# Fitting a minibinder to a GNAT acetyltransferase

How do you cover a patch of aromatic and aliphatic side chains when acidic groups sit right beside it? Nonpolar surfaces favor burial, while carboxylates need water or a polar partner. That is the problem posed by this site on a GNAT family acetyltransferase from Bacillota.

Target sequence: MKTIRVKEEWQRAGVYYVRTQAMVLGFDLSLEGEFADDTPDGKYILVTDDHGKPLSTNRIHLLPERNLAKIERVATISTARGLGAGAAGILAAEDWIRELGYSHIVITSRKEAEGFYHKLGYITREDMNPDTLELKKPSDPVREVRDPRFVCVYMEKQL

The starting binder, a helical protein of 64 residues: MKFSPYELVQFIRESETANLKELYSNLDFLQKEKKNAKGELEYKFYEKMVKLMKKIIEKREAES

Nothing here is measured: all structures and effects on binding are computed. Each variant is built on and compared with the reference, meaning the best design so far.

## E16Q+E40G+M49F

Binder E16 hydrogen bonds to the backbone of target E9 and W10, close to the like charge of E8. Binder E40 touches target L31 near E32, and binder M49 rests on target A13 and Y16. Does E16Q+E40G+M49F raise, lower, or preserve predicted binding?

Result: It roughly preserves predicted binding, and the starting design remains the reference.

Q16 keeps the backbone bonds, adds a hydrogen bond to target E8 and packs against W10. G40 only grazes target L31, and F49 has the same partners as methionine. Gains and losses may cancel.

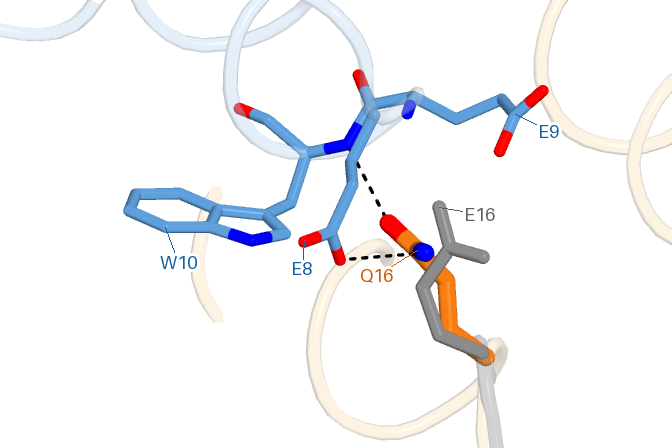
E16Q beside target E8, E9 and W10, with the old side chain gray, the new one orange and target residues blue. In every panel, a dashed line is a polar contact in that particular model; some don't hold up in repeat predictions, and the text doesn't count them.

## E16R+M49H+K55L

Binder E16 holds the target backbone at E9 and W10, binder M49 covers target A13 and Y16, and binder K55 lies against target E9. Does E16R+M49H+K55L improve or worsen binding?

Result: It worsens predicted binding greatly.

No reliable complex emerges. Arginine cannot accept hydrogen bonds as glutamate does, and histidine is more polar than methionine, but no single mutation can be blamed.

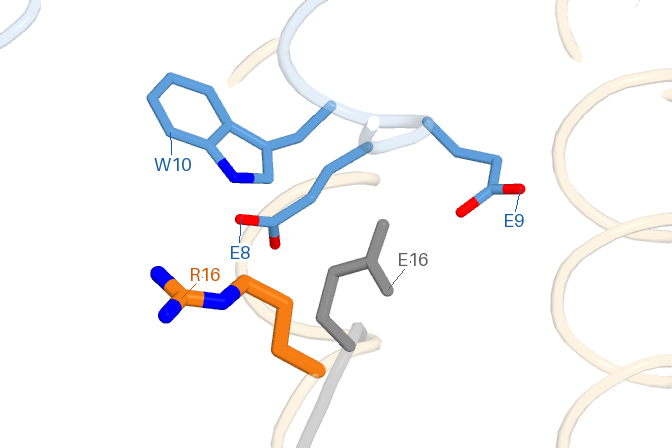
E16R with target E8, E9 and W10.

## Y6D+V9R+F45N

Binder Y6 leans on target K53 and P54, binder V9 nestles among target A13, G14, Y17 and P54, and binder F45 meets target Y16 and Y17. What does Y6D+V9R+F45N do to binding?

Result: It severely impairs modelled binding.

The binder's placement becomes uncertain. Charged or polar groups replace largely nonpolar ones, and arginine is probably too big for valine's space, though the effects cannot be separated.

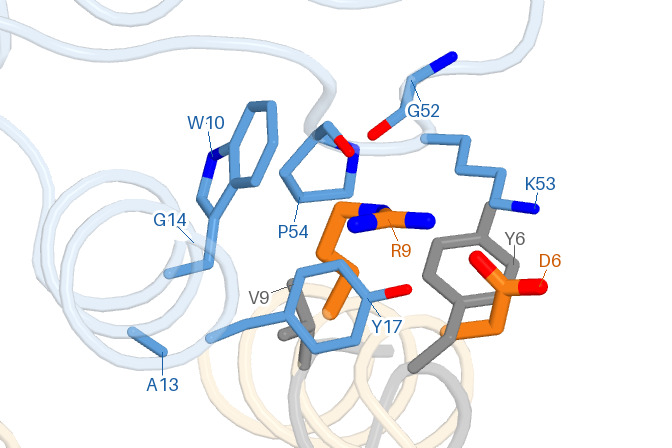
V9R and Y6D laid onto the reference pose, near target A13, G14, Y17, K53 and P54.

## R13E+E16A+L52K

Consider R13E+E16A+L52K. Binder R13 lies on target W10, binder E16 bonds to the nearby target backbone, and binder L52 fits against target E9, R12, A13 and Y16. Does binding rise, fall, or hold?

Result: Predicted binding falls sharply.

There is no trustworthy pose to inspect. Plausible costs include reversing a charge beside an aromatic ring, removing a hydrogen bond acceptor and burying a lysine.

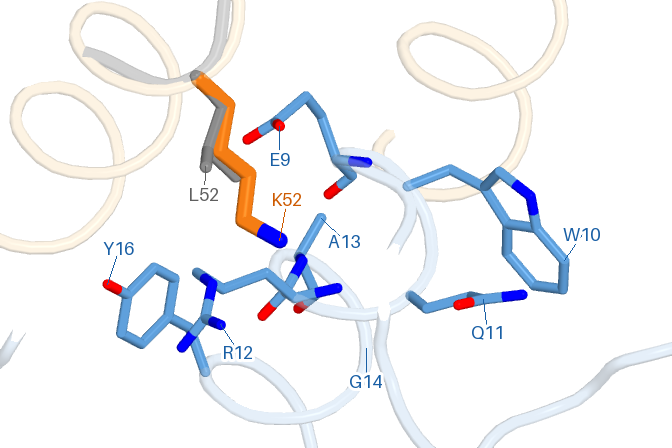
L52K laid onto the reference pose, near target E9, R12, A13 and Y16.

## L41Q

Binder L41 sits in a mostly nonpolar patch formed by target T20, V24, L25 and L31. Does L41Q improve or worsen binding?

Result: It worsens computed binding.

Q41 makes no lasting contact with the target. Glutamine is close to leucine in size, but its amide probably prefers water to this patch.

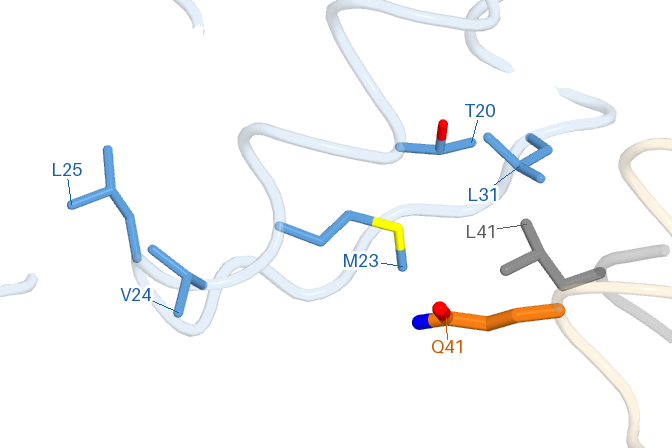
L41Q with target T20, V24, L25 and L31.

## I56L

Binder I56 rests against target E9, and leucine offers the same atoms with different branching. Briefly, how does I56L affect binding?

Result: It improves predicted binding, and this variant becomes the reference.

L56 also touches target E9, so the contacts do not explain the gain. Leucine generally suits a helix better than the beta-branched isoleucine, which may help in the binder's third helix.

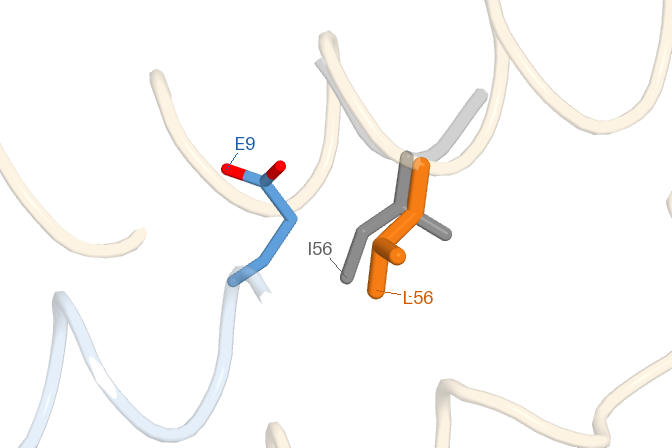
I56L beside target E9.

## K48Q

Binder K48 lies along target Y16 and F35 and forms a salt bridge with D38. Does K48Q raise, lower, or preserve binding?

Result: It lowers predicted binding.

Q48 keeps both aromatic neighbors but loses the salt bridge, the likeliest cost. Contacts on the binder's first helix shift too: Y6 trades target Y17 and P54 for H51, while V9 trades target A13 for W10 and P54.

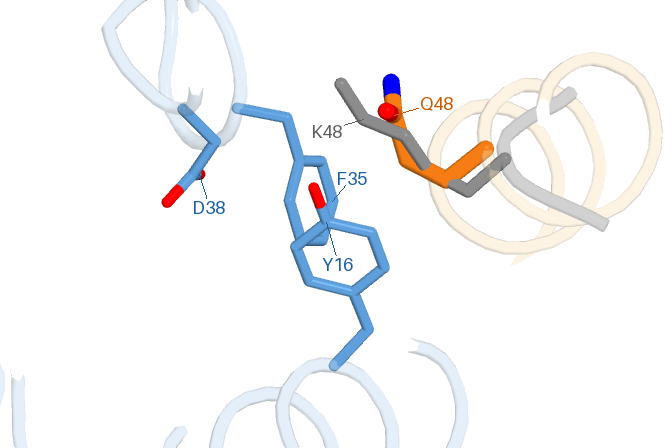
K48Q with target Y16, F35 and D38.

## E40K

Binder E40 touches target L31, and E40K reverses its charge. Is binding better or worse?

Result: Neither; the prediction looks neutral, and the mutation is not kept.

K40 only brushes target L31. Together with the earlier glycine variant, this suggests that the position contributes little.

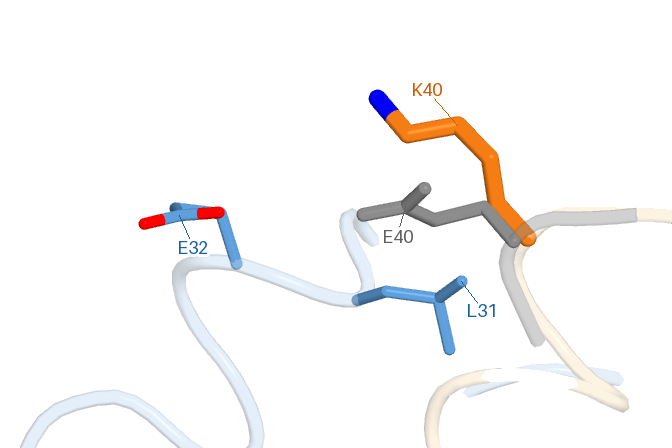
E40K with target L31 and E32.

## E16S+M49F+E63K

Binder E16 bonds to the backbone of target E9 and W10 and packs against W10. Binder M49 contacts target A13 and Y16, while binder E63 has no regular partner. What happens with E16S+M49F+E63K?

Result: Modelled binding is badly impaired.

S16 loses its hold on the target, F49 keeps methionine's partners, and K63 stays unengaged. Since M49F also appears in a neutral variant, suspicion falls on serine being too short to reach the backbone, although that change is not isolated.

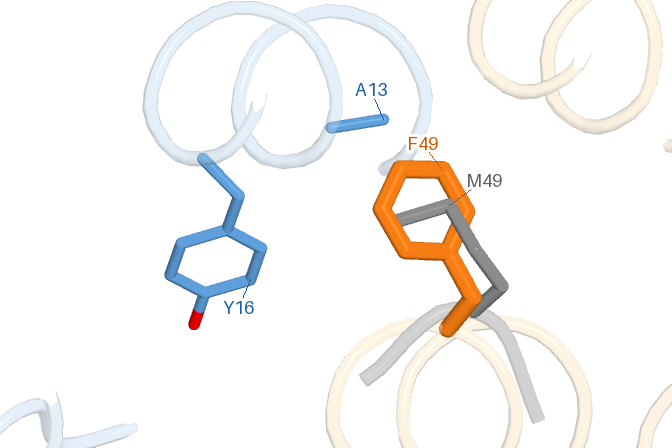
M49F with target A13 and Y16.

## Y6W+R13V+K55L

Consider Y6W+R13V+K55L. Binder Y6 contacts target Y17, K53 and P54, while binder R13 and K55 touch target W10 and E9, respectively. Does binding rise, fall, or hold?

Result: Computed binding falls steeply.

The complex has no dependable arrangement. Tryptophan may crowd its neighbors, valine may fall short of target W10, and leucine removes a positive charge near target E9. Any of these could contribute.

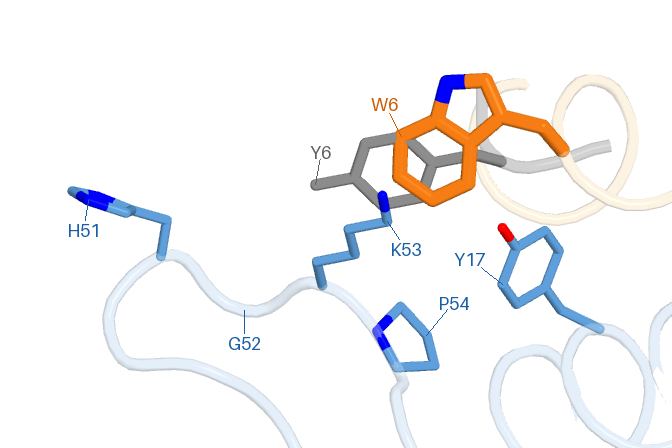
Y6W with target Y17, H51, K53 and P54.

## R13K

Binder R13 packs against the indole of target W10. Lysine retains the charge but replaces the flat guanidinium with an amine. Does R13K improve or worsen binding?

Result: It makes predicted binding much worse.

K13 still touches W10. Binder V9 gains contact with target P54, and the salt bridge to target E9 passes from binder K59 to K55. These modest shifts do not explain so large a loss.

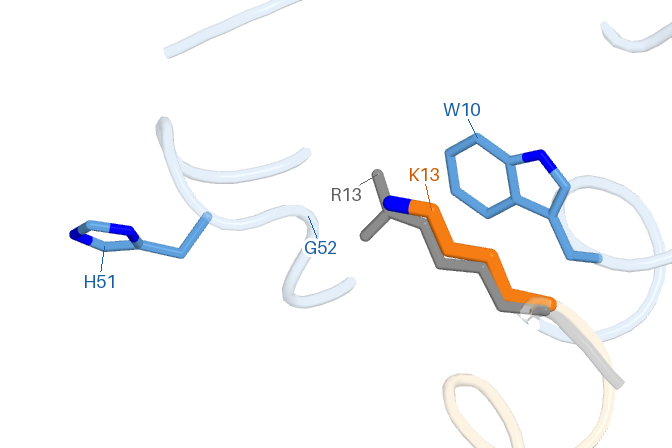
R13K with target W10, H51 and G52.

## F45R

Binder F45 sets its ring against target Y16 and Y17. In short, what does F45R mean for binding?

Result: It strongly impairs predicted binding.

No convincing pose remains. This single mutation suggests that a flexible, charged side chain is a poor substitute for a nonpolar ring beside these tyrosines.

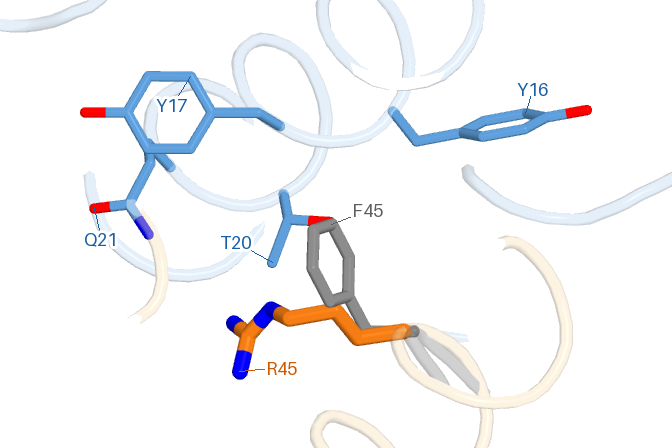
F45R laid onto the reference pose, near target Y16, Y17, T20 and Q21.

## R13A

Consider R13A, which trims the binder arginine lying on target W10 to a methyl group. Does it raise, lower, or preserve binding?

Result: It lowers modelled binding drastically.

The binder can no longer be placed with confidence. Alanine presumably cannot cover the tryptophan as a long side chain does.

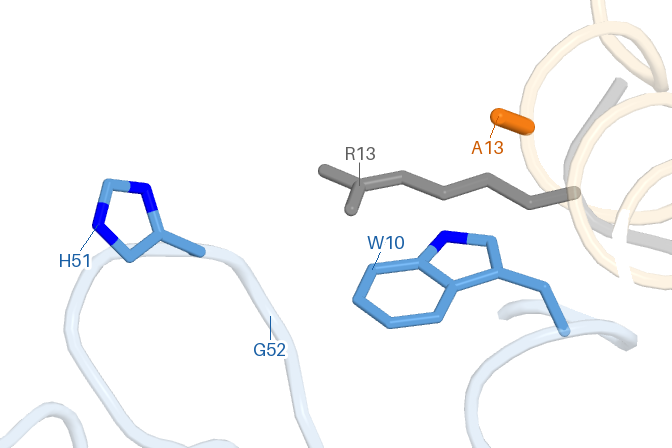
R13A laid onto the reference pose, near target W10, H51 and G52.

## E7K+R13K+N26R

Binder E7, on the first helix, and N26, on the second, have no stable target contacts. Binder R13 rests on target W10. Does E7K+R13K+N26R improve or worsen binding?

Result: It improves predicted binding, and all three mutations join I56L in the reference.

K13 stays on W10, K7 and R26 remain unengaged, and binder E16 now lies near the like charge of target E9. None of this explains the gain. Because R13K alone fares much worse, one or both companions evidently compensate, perhaps by making the binder more positive opposite an acidic site.

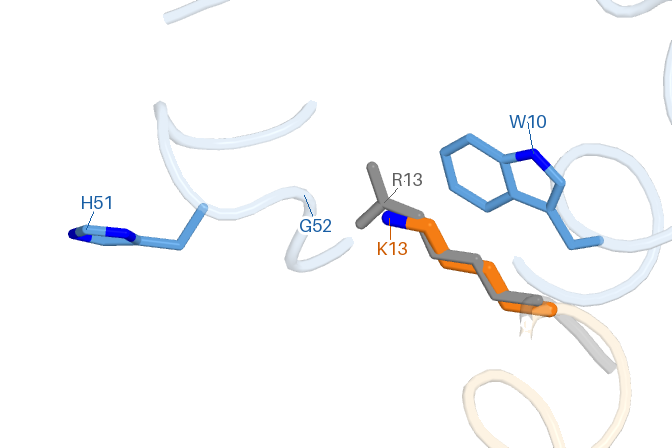
R13K, as part of E7K+R13K+N26R, with target W10, H51 and G52.

## K44W

Binder K44 touches target F35 from the third helix. How does K44W affect binding?

Result: It improves computed binding, and W44 is carried into the reference.

The indole spans target Y16, T20, L31 and F35, and probably helps by burying more nonpolar surface. Binder L41 gains contact with target L25, and binder E16 is no longer close to the charge of target E9. In exchange, binder K48 loses target F35 and binder M49 loses target Y16.

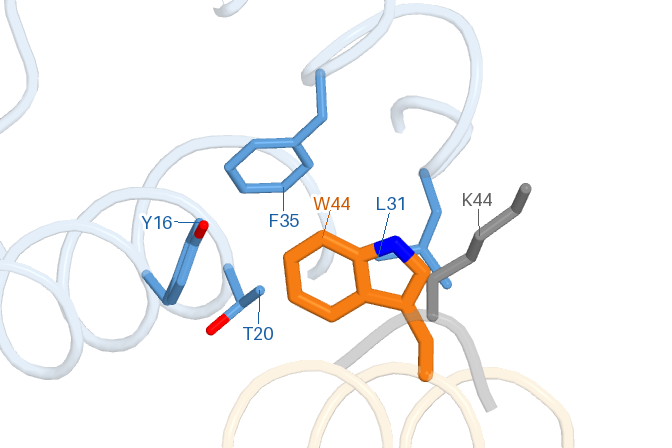
K44W with target Y16, T20, L31 and F35.

## L41Y

Binder L41 now contacts target T20, L25 and L31. Does L41Y raise, lower, or preserve binding?

Result: It leaves predicted binding about the same, so leucine stays.

Y41 packs against target T20 and L25 and hydrogen bonds to T20 and Q21, but gives up L31. Unlike glutamine, tyrosine supplies a broad nonpolar face, and its new bonds may just offset the lost packing.

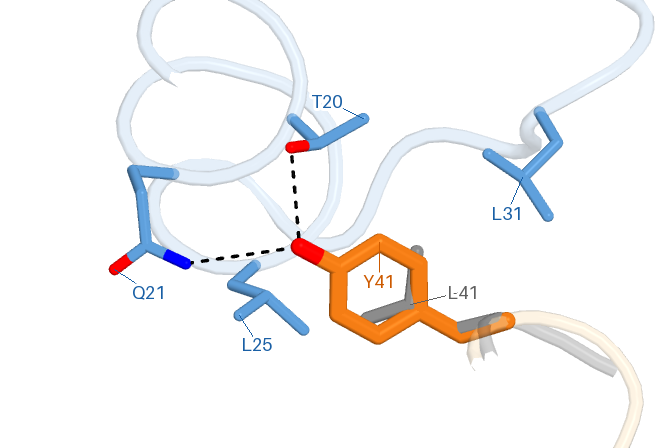
L41Y with target T20, Q21, L25 and L31.

## F45M

Binder F45 lies against target Y16, Y17 and T20. Methionine is also nonpolar, with a flexible chain in place of the ring. Does F45M improve or worsen binding?

Result: It worsens predicted binding, and phenylalanine stays.

M45 merely skims target Y16 and T20 and loses Y17. The position seems to need the ring's shape as well as its hydrophobicity.

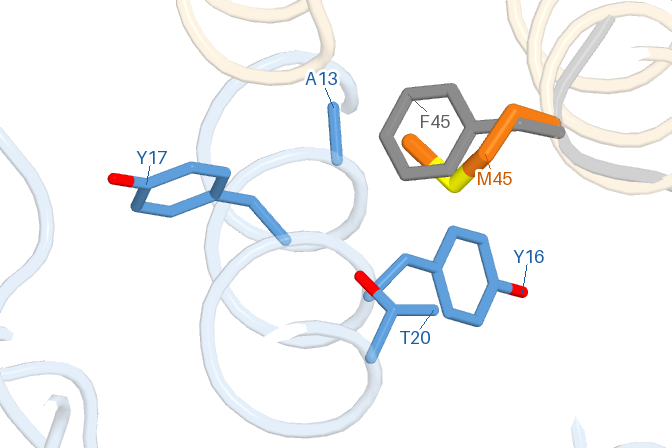
F45M with target A13, Y16, Y17 and T20.

## The overall best: E7K+R13K+N26R+K44W+I56L

This design is predicted to bind far better than the start, and its interface is modelled with confidence.

Final sequence: MKFSPYKLVQFIKESETANLKELYSRLDFLQKEKKNAKGELEYWFYEKMVKLMKKLIEKREAES

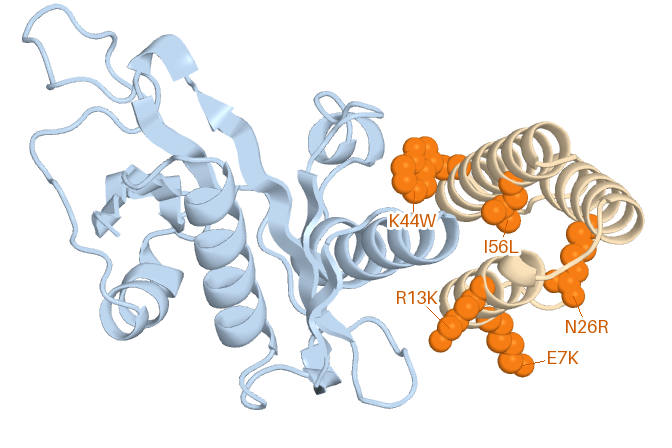
The whole final complex, with the target pale blue, the binder pale orange and side chains that differ from the start as orange spheres.

## What this target wants from a binder

The predictions favor a nonpolar core on the binder's third helix: tryptophan at 44 and phenylalanine at 45 against the target's aromatic patch, with leucine or tyrosine at 41. Leucine is preferred to isoleucine at 56. Binder Y6, V9 and L52 extend the packing, though they are changed only in combinations.

Around that core, the predictions favor longer polar side chains. Binder position 16 appears to need glutamate or glutamine to reach the target backbone. Position 13 suits arginine over target W10, with lysine succeeding only alongside E7K+N26R. Lysine beats glutamine at 48, although its salt bridge is absent from the final model. Position 40 is tolerant.

The changes to avoid, by these predictions, are glutamine at 41, loss of the ring at 45, short side chains at 13 and probably 16, and new charges in the core. Positive charge outside the interface may help, but that inference rests on one combined variant.